Our target is the DUF7508 domain-containing protein from Pseudomonadota, and the binder is a 75-residue minibinder.

Target sequence: MSIRLDKPFQVLNEENIKPIQGHLGVYQLAEPNGYVIYIGYAGGRSLFGLNSELKKELKQRDGKETLFRYEINMQYISRYEELLMLHQVDFGELPERVQKEHPHKVGRLTPLA

Starting binder sequence: SKEKRELTRRFKRFRAIQKKYYLEVKSNLERRLKRAIKKGESTSSIKRKLKRLYRAFKRNARESLEVFEEELAEL

Structure prediction before any mutation:
């Protein structure tokens, strides 16, 4: 079982978000070439789960072409931290936006094990 | 109001989706537990997963209700 989130990407738009129900979980945003630029989650305080979080992301992208993928997971906190650690291992740092939003996580993540 | 009724309907559906998913994952873990018991294998990892799943479900349900009440009050 892969620990990476490697599902196929979808284009981030209203049509692709619409069928996504209010599950809790984690998601990634990427540039059209597949480079992950953000990792986020829909937790208990995300009133309508992944649907509402992805709608917020679409508005924040303000028309910039963006891809997304997600994983349903009720234990999203540990999964989110796992995905952050994997990104840091793969690319040497967290996505820039994550660093700005969560500066306390920079340098605190450890390899899985 | 119409907005309040729509928010409540969406919230009820949201809670049902979360509960259904929880019960599905729980059922899968319970079947694994039964197999481990019959085979005389260790059950501690499965029992920990069940406990963590339940705690996550309860926490998420509490938090979503709090946010729903906040949103409803703003309408």
């Amino acid at each position: 079982m892969s620990i990476r989130l490697d599902k196929p990407f979808q284009v981030l738009n209203e049509e692709n978000i619409k069928p996504i129900q209010g599950h809790l979980g984690v998601y990634q945003l990427a540039e059209p070439n597949g480079y992950v630029i953000y990792i986020g989650y829909a937790g208990g305080r995300s009133l309508f789960g992944l649907n509402s979080e992805l709608k917020k992301e679409l508005k924040q992208r303000d028309g910039k072409e963006t891809l997304f993928r997600y994983e349903i997971n009720m234990q999203y906190i540990s999964r989110y931290e796992e995905l952050l650690m994997l990104h840091q291992v793969d690319f040497g740092e967290l996505p820039e936006r994550v660093q700005k939003e969560h500066p306390h996580k920079v340098g605190r993540l450890t390899p899985l094990a | 109001s119409k907005e309040k009724r729509e928010l409540t309907r969406r919230f009820k559906r949201f809670r049902a989706i979360q509960k259904k998913y929880y019960l599905e994952v729980k059922s899968n873990l319970e079947r694994r537990l039964k197999r481990a018991i019959k085979k005389g294998e260790s059950t501690s990892s499965i029992k920990r997963k069940l406990k963590r799943l339940y705690r996550a479900f309860k926490r998420n349900a509490r938090e979503s209700l709090e946010v729903f009440e906040e949103e409803l009050a703003e309408l």

Everything I say about structure and binding comes from a structure prediction model and its scoring of the interface; none of it is measured at the bench.

The first variant carries two mutations in the starting binder, our first parent: Q to L at position 18 and E to K at position 70. Q18 sits on the binder's helix 1 and packs against the target's L24. E70, on helix 2, forms a salt bridge with the target's R45. If this pair is engineered into the binder, the target is predicted to find it a looser partner. The model offers no pose it trusts, so we can't read new contacts. A likely contributor is charge: K70 would put a positive group where a negative one was pairing with R45. The leucine may matter too, and the pair doesn't tell us. The parent stays.

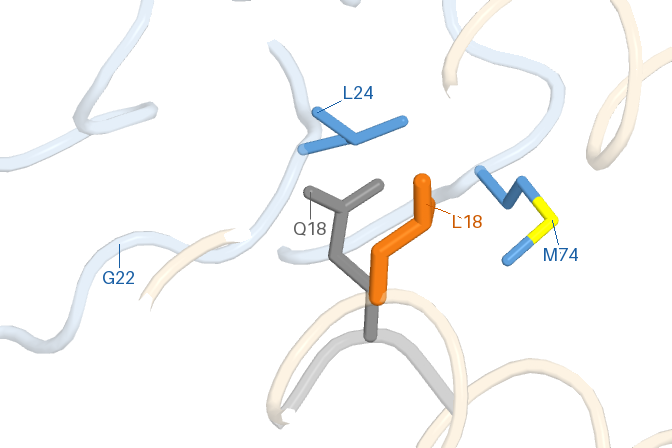
Q18L in close-up, with the old side chain in gray, the new one in orange and the target's G22, L24 and M74 in blue. Dashes in these pictures mark polar contacts in a single prediction; the text follows the consensus of the predictions, so the two can differ.

Next, from the same parent, I to R at position 17 and E to R at position 66. I17, on helix 1, packs against the target's Q21 and H23. E66, on helix 2, is another salt-bridge partner of the target's R45. Together, I17R and E66R are predicted to make binding weaker. Again there is no reliable pose. R66 would face R45 with like charge, which probably hurts, while R17 trades an oily side chain for a long charged one. We can't divide the blame, and the parent is unchanged.

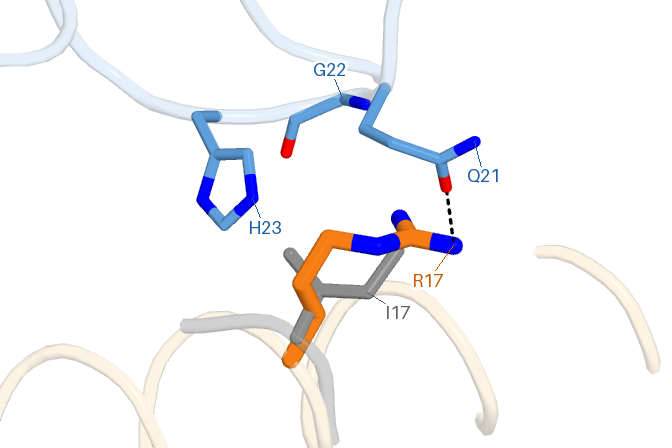
I17R in close-up, with the target's Q21, G22 and H23.

Now two neighbors on helix 1: R to W at position 10 and F to I at position 11. R10 lies along the target's F48, with its positive charge near another positive charge, the target's K55. F11 packs against the target's L47. Applied to the parent, the two mutations are predicted to disfavor binding. You might expect relief from removing a charge near K55, but that isn't the result. The new side chains can't be placed with confidence, so the contacts don't explain the loss. We keep the parent.

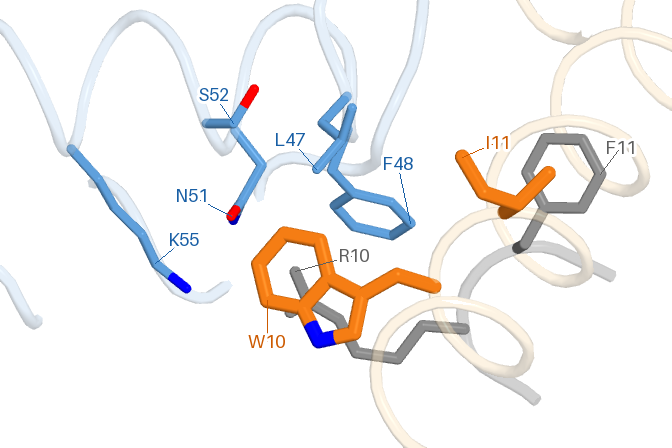
R10W and F11I in close-up, with the target's L47, F48, N51, S52 and K55.

Position 10 comes up again, this time R to F, along with Y to F at position 22. R10 we have just met, between F48 and K55. Y22 is further along helix 1, packed against the target's M74. In silico, this pair should lower affinity for the target, and by a large margin. No dependable pose comes back. Y22F only removes a hydroxyl, while R10F swaps a charged chain for an aromatic one, so R10F is the bigger change. That is a suspicion, not a demonstration. The parent holds.

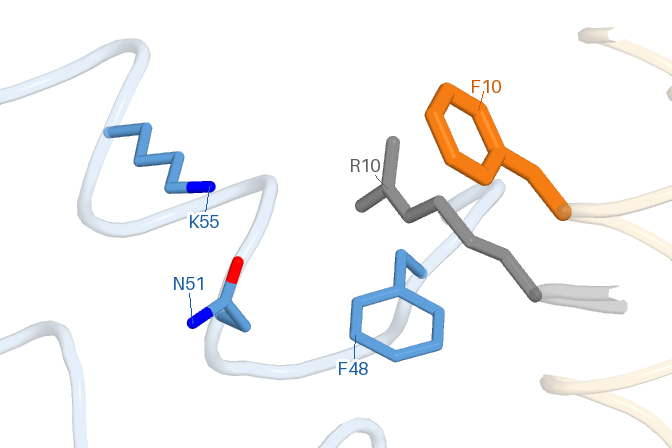
R10F in close-up, with the target's F48, N51 and K55.

Back to position 22, now Y to V, paired with E to I at position 71. Y22 has its ring against the target's M74, and E71, near the end of helix 2, rests against the target's L47. Carrying both mutations, the binder is predicted to bind worse than the parent. The model can't settle on a pose. Valine is smaller than tyrosine and has no ring, so it probably covers less of M74, though E71I may share the blame. The parent goes forward unchanged.

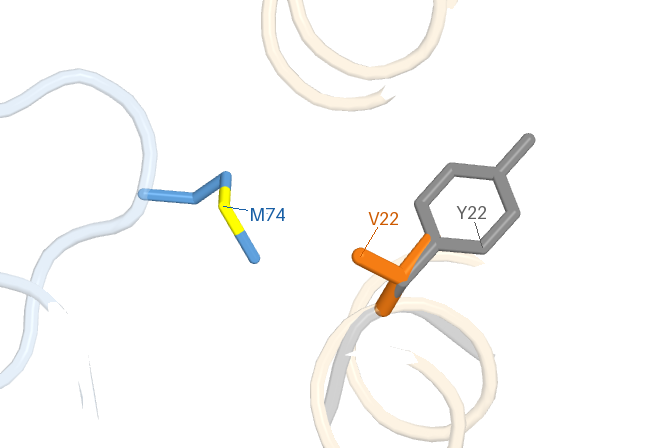
Y22V in close-up, with the target's M74.

The next variant has F to M at position 11 and E to K at position 63. F11 packs against the target's L47. E63, on helix 2, lies against the target's G44 and R45. If these two are engineered into the binder, the target is predicted to find it a much looser partner. The new contacts can't be read with any confidence. Charge is the simplest suspect: K63 would bring a positive group beside R45. Methionine at 11 is still oily but has no aromatic ring, and it could contribute. We stay with the parent.

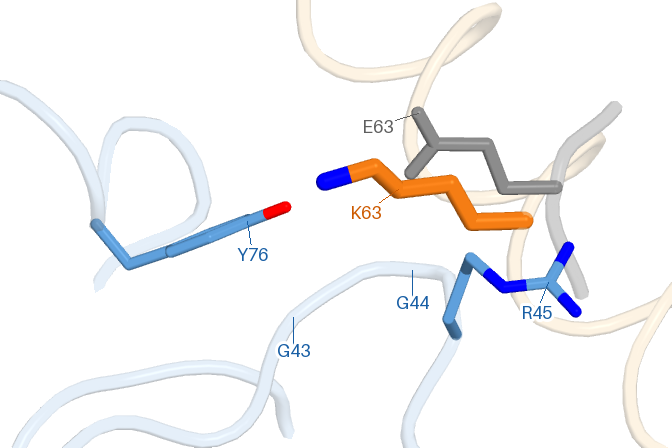
E63K, with the variant laid onto the earlier design's pose, beside the target's G43, G44, R45 and Y76.

Now Y to T at position 21 and K to Q at position 49. Y21, on helix 1, packs against the target's I72 and M74. K49, on helix 2, only grazes the target's Q75. Y21T and K49Q together are predicted to make binding no different. This time there is a pose to look at. T21 still reaches M74 but gives up I72, and Q49 has no lasting contact. So a much smaller side chain at 21 seems affordable here, unless K49Q quietly compensates. A tie doesn't replace the parent.

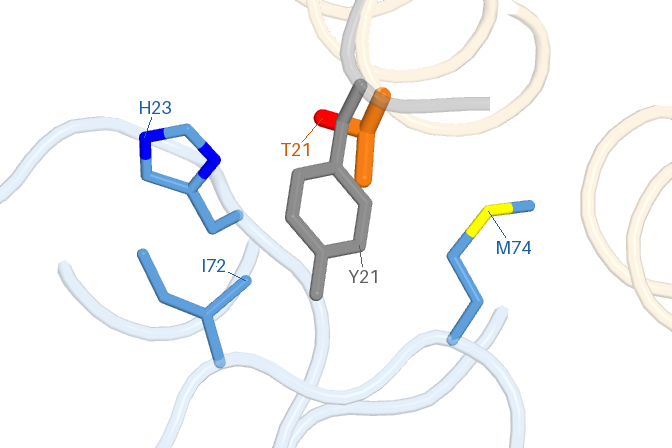
Y21T in close-up, with the target's H23, I72 and M74.

K49Q returns, now with V to T at position 25. V25 is on helix 1 and has no stable contact with the target; K49 has just that faint touch on Q75. Applied to the parent, this pair is predicted to favor binding. Neither new side chain gains a contact of its own: T25 still touches nothing for long, and Q49 still only skims Q75. Elsewhere, the binder's N60 picks up a hydrogen bond to the backbone of the target's G44. Why these two swaps would produce that, the contacts don't say. This variant becomes the new parent.

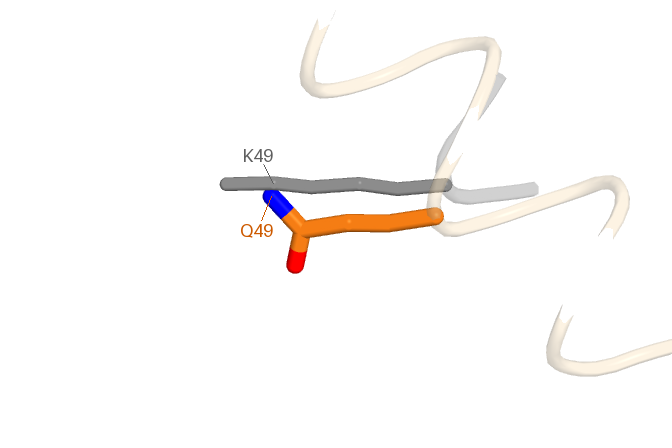
K49Q in close-up, where no target residue is close enough to be drawn.

On that new parent, we change neighbors on helix 1: I to L at position 17 and Q to N at position 18. I17 now packs against the target's H23. Q18 packs against the target's L24 and hydrogen-bonds to the backbone of G22. In silico, I17L with Q18N should raise affinity for the target. L17 spreads over Q21, G22 and H23. N18 keeps the hydrogen bond to G22 but lets go of L24. N60 loses its bond to G44, and R10 is no longer crowded by K55. The wider oily contact from L17 may be what helps, but the mutations arrive together. This pair is carried forward.

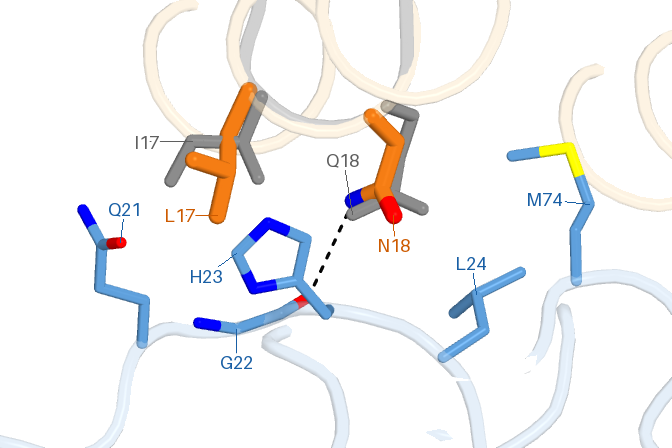
I17L and Q18N in close-up, with the target's Q21, G22, H23, L24 and M74.

The following variant turns position 18 back, N to Q, and adds N to A at position 60. N18 holds the hydrogen bond to the backbone of G22. N60, on helix 2, looks busy: it packs against the target's L24, G44 and Y76, and hydrogen-bonds to Y76 and to the backbone of M74. Carrying both mutations, the binder is predicted to bind like the parent. Q18 keeps the bond to G22 and regains L24. A60 makes only slight contact with L24 and G44, and E71 loses L47. So N60's hydrogen bonds look either cheap to lose or paid for by Q18. The parent keeps N at 18 and N at 60.

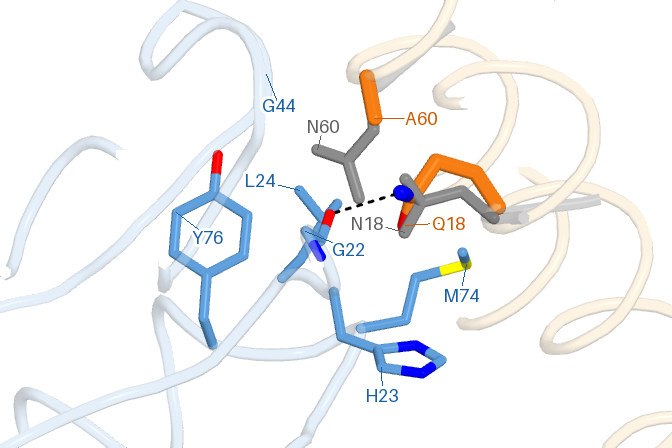
N18Q and N60A in close-up, with the target's G22, H23, L24, G44, M74 and Y76.

Over to helix 2, with R to F at position 52 and A to L at position 56. R52 just brushes the target's Q75, and the small A56 packs against M74. If R52F and A56L are engineered into this binder, the target is predicted to find it a far looser partner. The model gives no trustworthy arrangement. Both new side chains are oily, and leucine is bulkier than the alanine that already fits against M74, so crowding is a fair guess. Which mutation does more damage stays open. The parent survives.

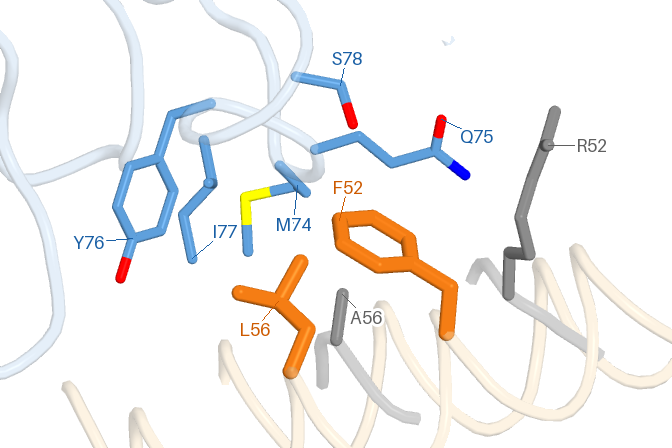
R52F and A56L in close-up, with the target's M74, Q75, Y76, I77 and S78.

Now a gentle-looking pair, R to K at position 10 and N to E at position 18. R10 packs against the target's F48, and N18 hydrogen-bonds to the backbone of G22. R10K and N18E are predicted to make binding much weaker. There is no confident placement for either residue. Lysine keeps the positive charge at 10, whereas glutamate replaces a neutral amide with a negative charge, so position 18 draws the eye. Still, nothing here separates the two. The parent remains.

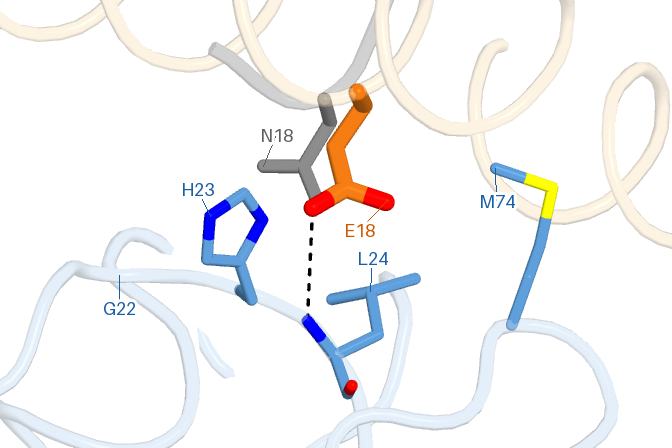
N18E in close-up, with the target's G22, H23, L24 and M74.

N60A comes back, this time with F to Y at position 14. F14, in the middle of helix 1's contact face, packs against the target's G22, L24 and F48. N60 has the packing and hydrogen bonds I listed before. Applied to the parent, F14Y with N60A is predicted to favor binding. Y14 packs against G22, L47 and F48, trading L24 for L47, and A60 again only skims L24 and G44. Since N60A with N18Q came out level, F14Y is the likelier source of the gain: it keeps the ring and adds a polar group. That comparison is suggestive, not clean. This is our new parent.

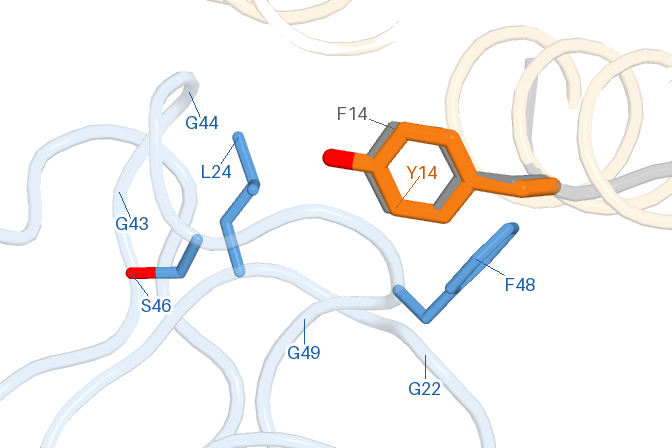
F14Y in close-up, with the target's G22, L24, G43, G44, S46, F48 and G49.

Next, F to W at position 11 and E to Y at position 63. F11 packs against the target's L47, and E63 against G44 and R45. In silico, these mutations should lower affinity for the target, and steeply. The pose isn't reliable. Tyrosine at 63 has no negative charge to offer R45, which may be part of it, and tryptophan at 11 is larger than the phenylalanine it replaces. We can't rank those two effects. The parent stands.

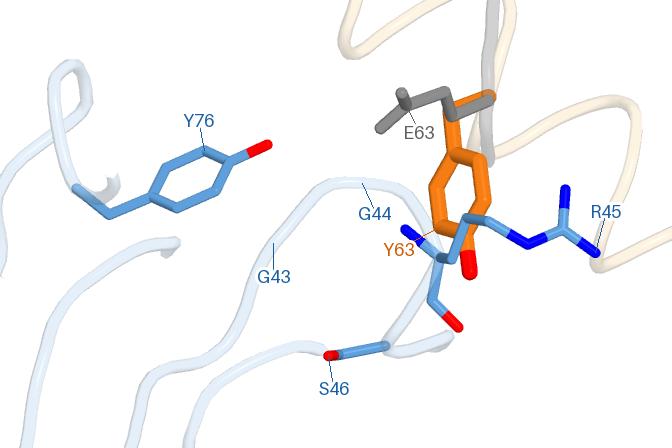
E63Y, with the variant laid onto the earlier design's pose, beside the target's G43, G44, R45, S46 and Y76.

Two acids on helix 2 change in the next variant: E to R at position 63 and E to K at position 70. E63 packs against the target's G44 and R45, and E70 has its salt bridge with R45. Carrying both, the binder is predicted to bind far worse than the parent. No pose can be trusted, but the chemistry is easy to reason about: two negative charges near a positive target residue become two positive ones, and repulsion is the probable result. The parent is kept.

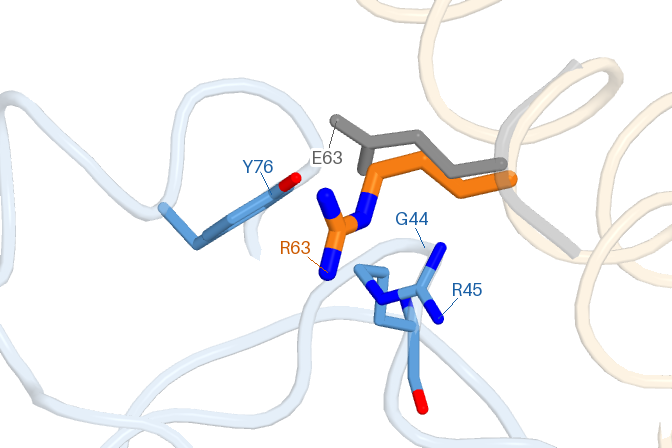
E63R, with the variant laid onto the earlier design's pose, beside the target's G44, R45 and Y76.

Position 14 again, now Y to H, with Y to F at position 22. Y14 packs against the target's G22, L47 and F48, and Y22 against M74. If Y14H and Y22F are engineered in, the target is predicted to find the binder an unchanged partner. H14 hydrogen-bonds to the backbone of G22 and L47 and still packs against L47 and F48. F22 keeps M74. A60 settles against L24, while F11 loses L47. The gains and losses seem to cancel, and the hydroxyl of Y22 looks dispensable in this setting. With no gain, the parent keeps both tyrosines.

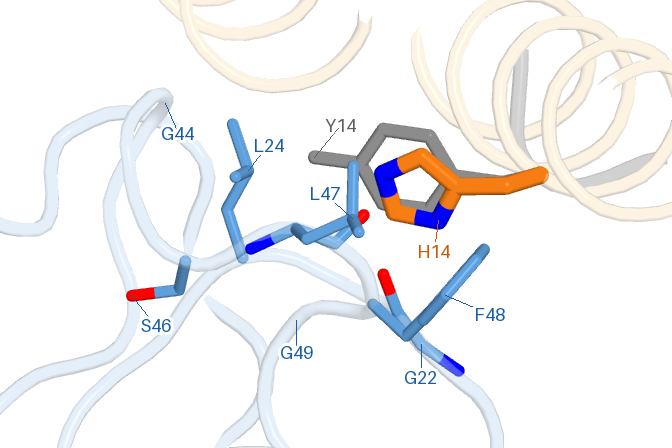
Y14H in close-up, with the target's G22, L24, G44, S46, L47, F48 and G49.

Now L to F at position 7 and A to S at position 56. L7, near the start of helix 1, packs against the target's F48. A56, on helix 2, packs against M74. L7F and A56S are predicted to make binding stronger. F7 covers L47 as well as F48, and S56 stays packed against M74. The larger aromatic side chain at 7 is the visible change in contact, so it is a reasonable candidate for the gain, though A56S travels with it. Both mutations enter the parent.

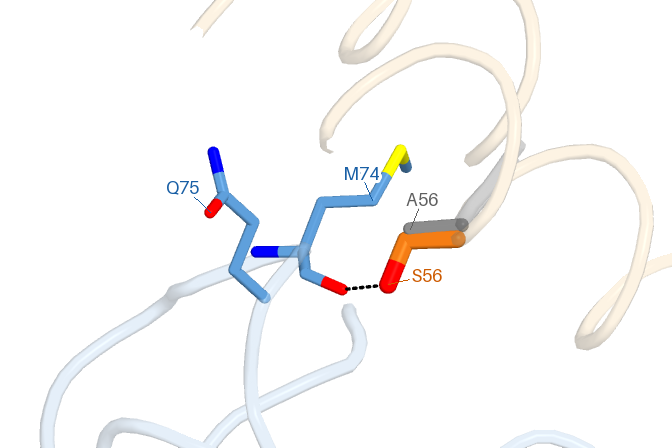
A56S in close-up, with the target's M74 and Q75.

Here we have S to G at position 27 and R to S at position 52. S27, on helix 1, has no stable contact with the target, and R52 barely reaches Q75. Applied to the parent, S27G and R52S are predicted to be binding-neutral. G27 still touches nothing, while S52 now hydrogen-bonds to Q75. One new polar contact at this spot apparently doesn't buy a visible gain, or something else offsets it. The parent is unchanged.

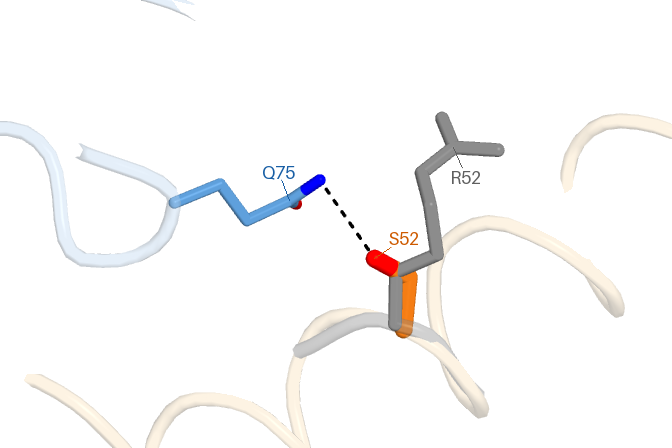
R52S in close-up, with the target's Q75.

That leaves the current parent as the best design overall. It carries L7F, F14Y, I17L, Q18N, V25T, K49Q, A56S and N60A, and it is predicted to bind far better than the starting binder.

Final binder sequence: SKEKREFTRRFKRYRALNKKYYLETKSNLERRLKRAIKKGESTSSIKRQLKRLYRSFKRAARESLEVFEEELAEL

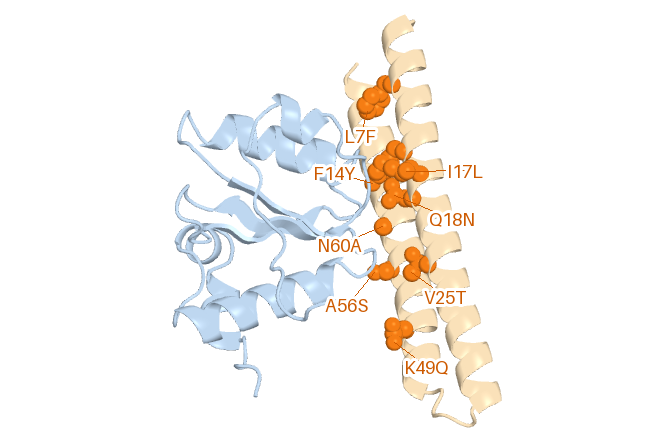
The whole final complex, with the target in pale blue, the binder in pale orange, and the side chains that differ from the start as orange spheres.

So what does this target want from a binder? The predictions favor an aromatic and oily stripe on helix 1. F7, F11 and Y14 cover the target's L47 and F48, with Y14 also reaching G22. At 11, isoleucine, methionine and tryptophan all sit in losing pairs, so phenylalanine is the safe choice. At 14, an aromatic ring with some polarity works, tyrosine or histidine. At 10, keep arginine: tryptophan, phenylalanine and lysine each appear in a losing pair, though never alone.

Further along, leucine at 17 suits Q21, G22 and H23, and a neutral amide at 18 can hold the backbone of G22. Asparagine and glutamine both manage it, while leucine and glutamate come with losses. Around M74, keep an aromatic residue at 22 and a small one at 56. Position 21 is more forgiving.

On helix 2, keep acids at 63, 66 and 70, facing the target's R45. Every variant that puts a positive charge at one of these positions is predicted to lose, and so is the one with tyrosine at 63. Position 60 doesn't need its asparagine; alanine will do.

What to avoid, then, is positive charge near R45 and added bulk against M74. Hold the second point more loosely, because it rests on one pair. In fact, nearly all of these lessons come from mutations made two at a time, so the natural next step is to test them singly.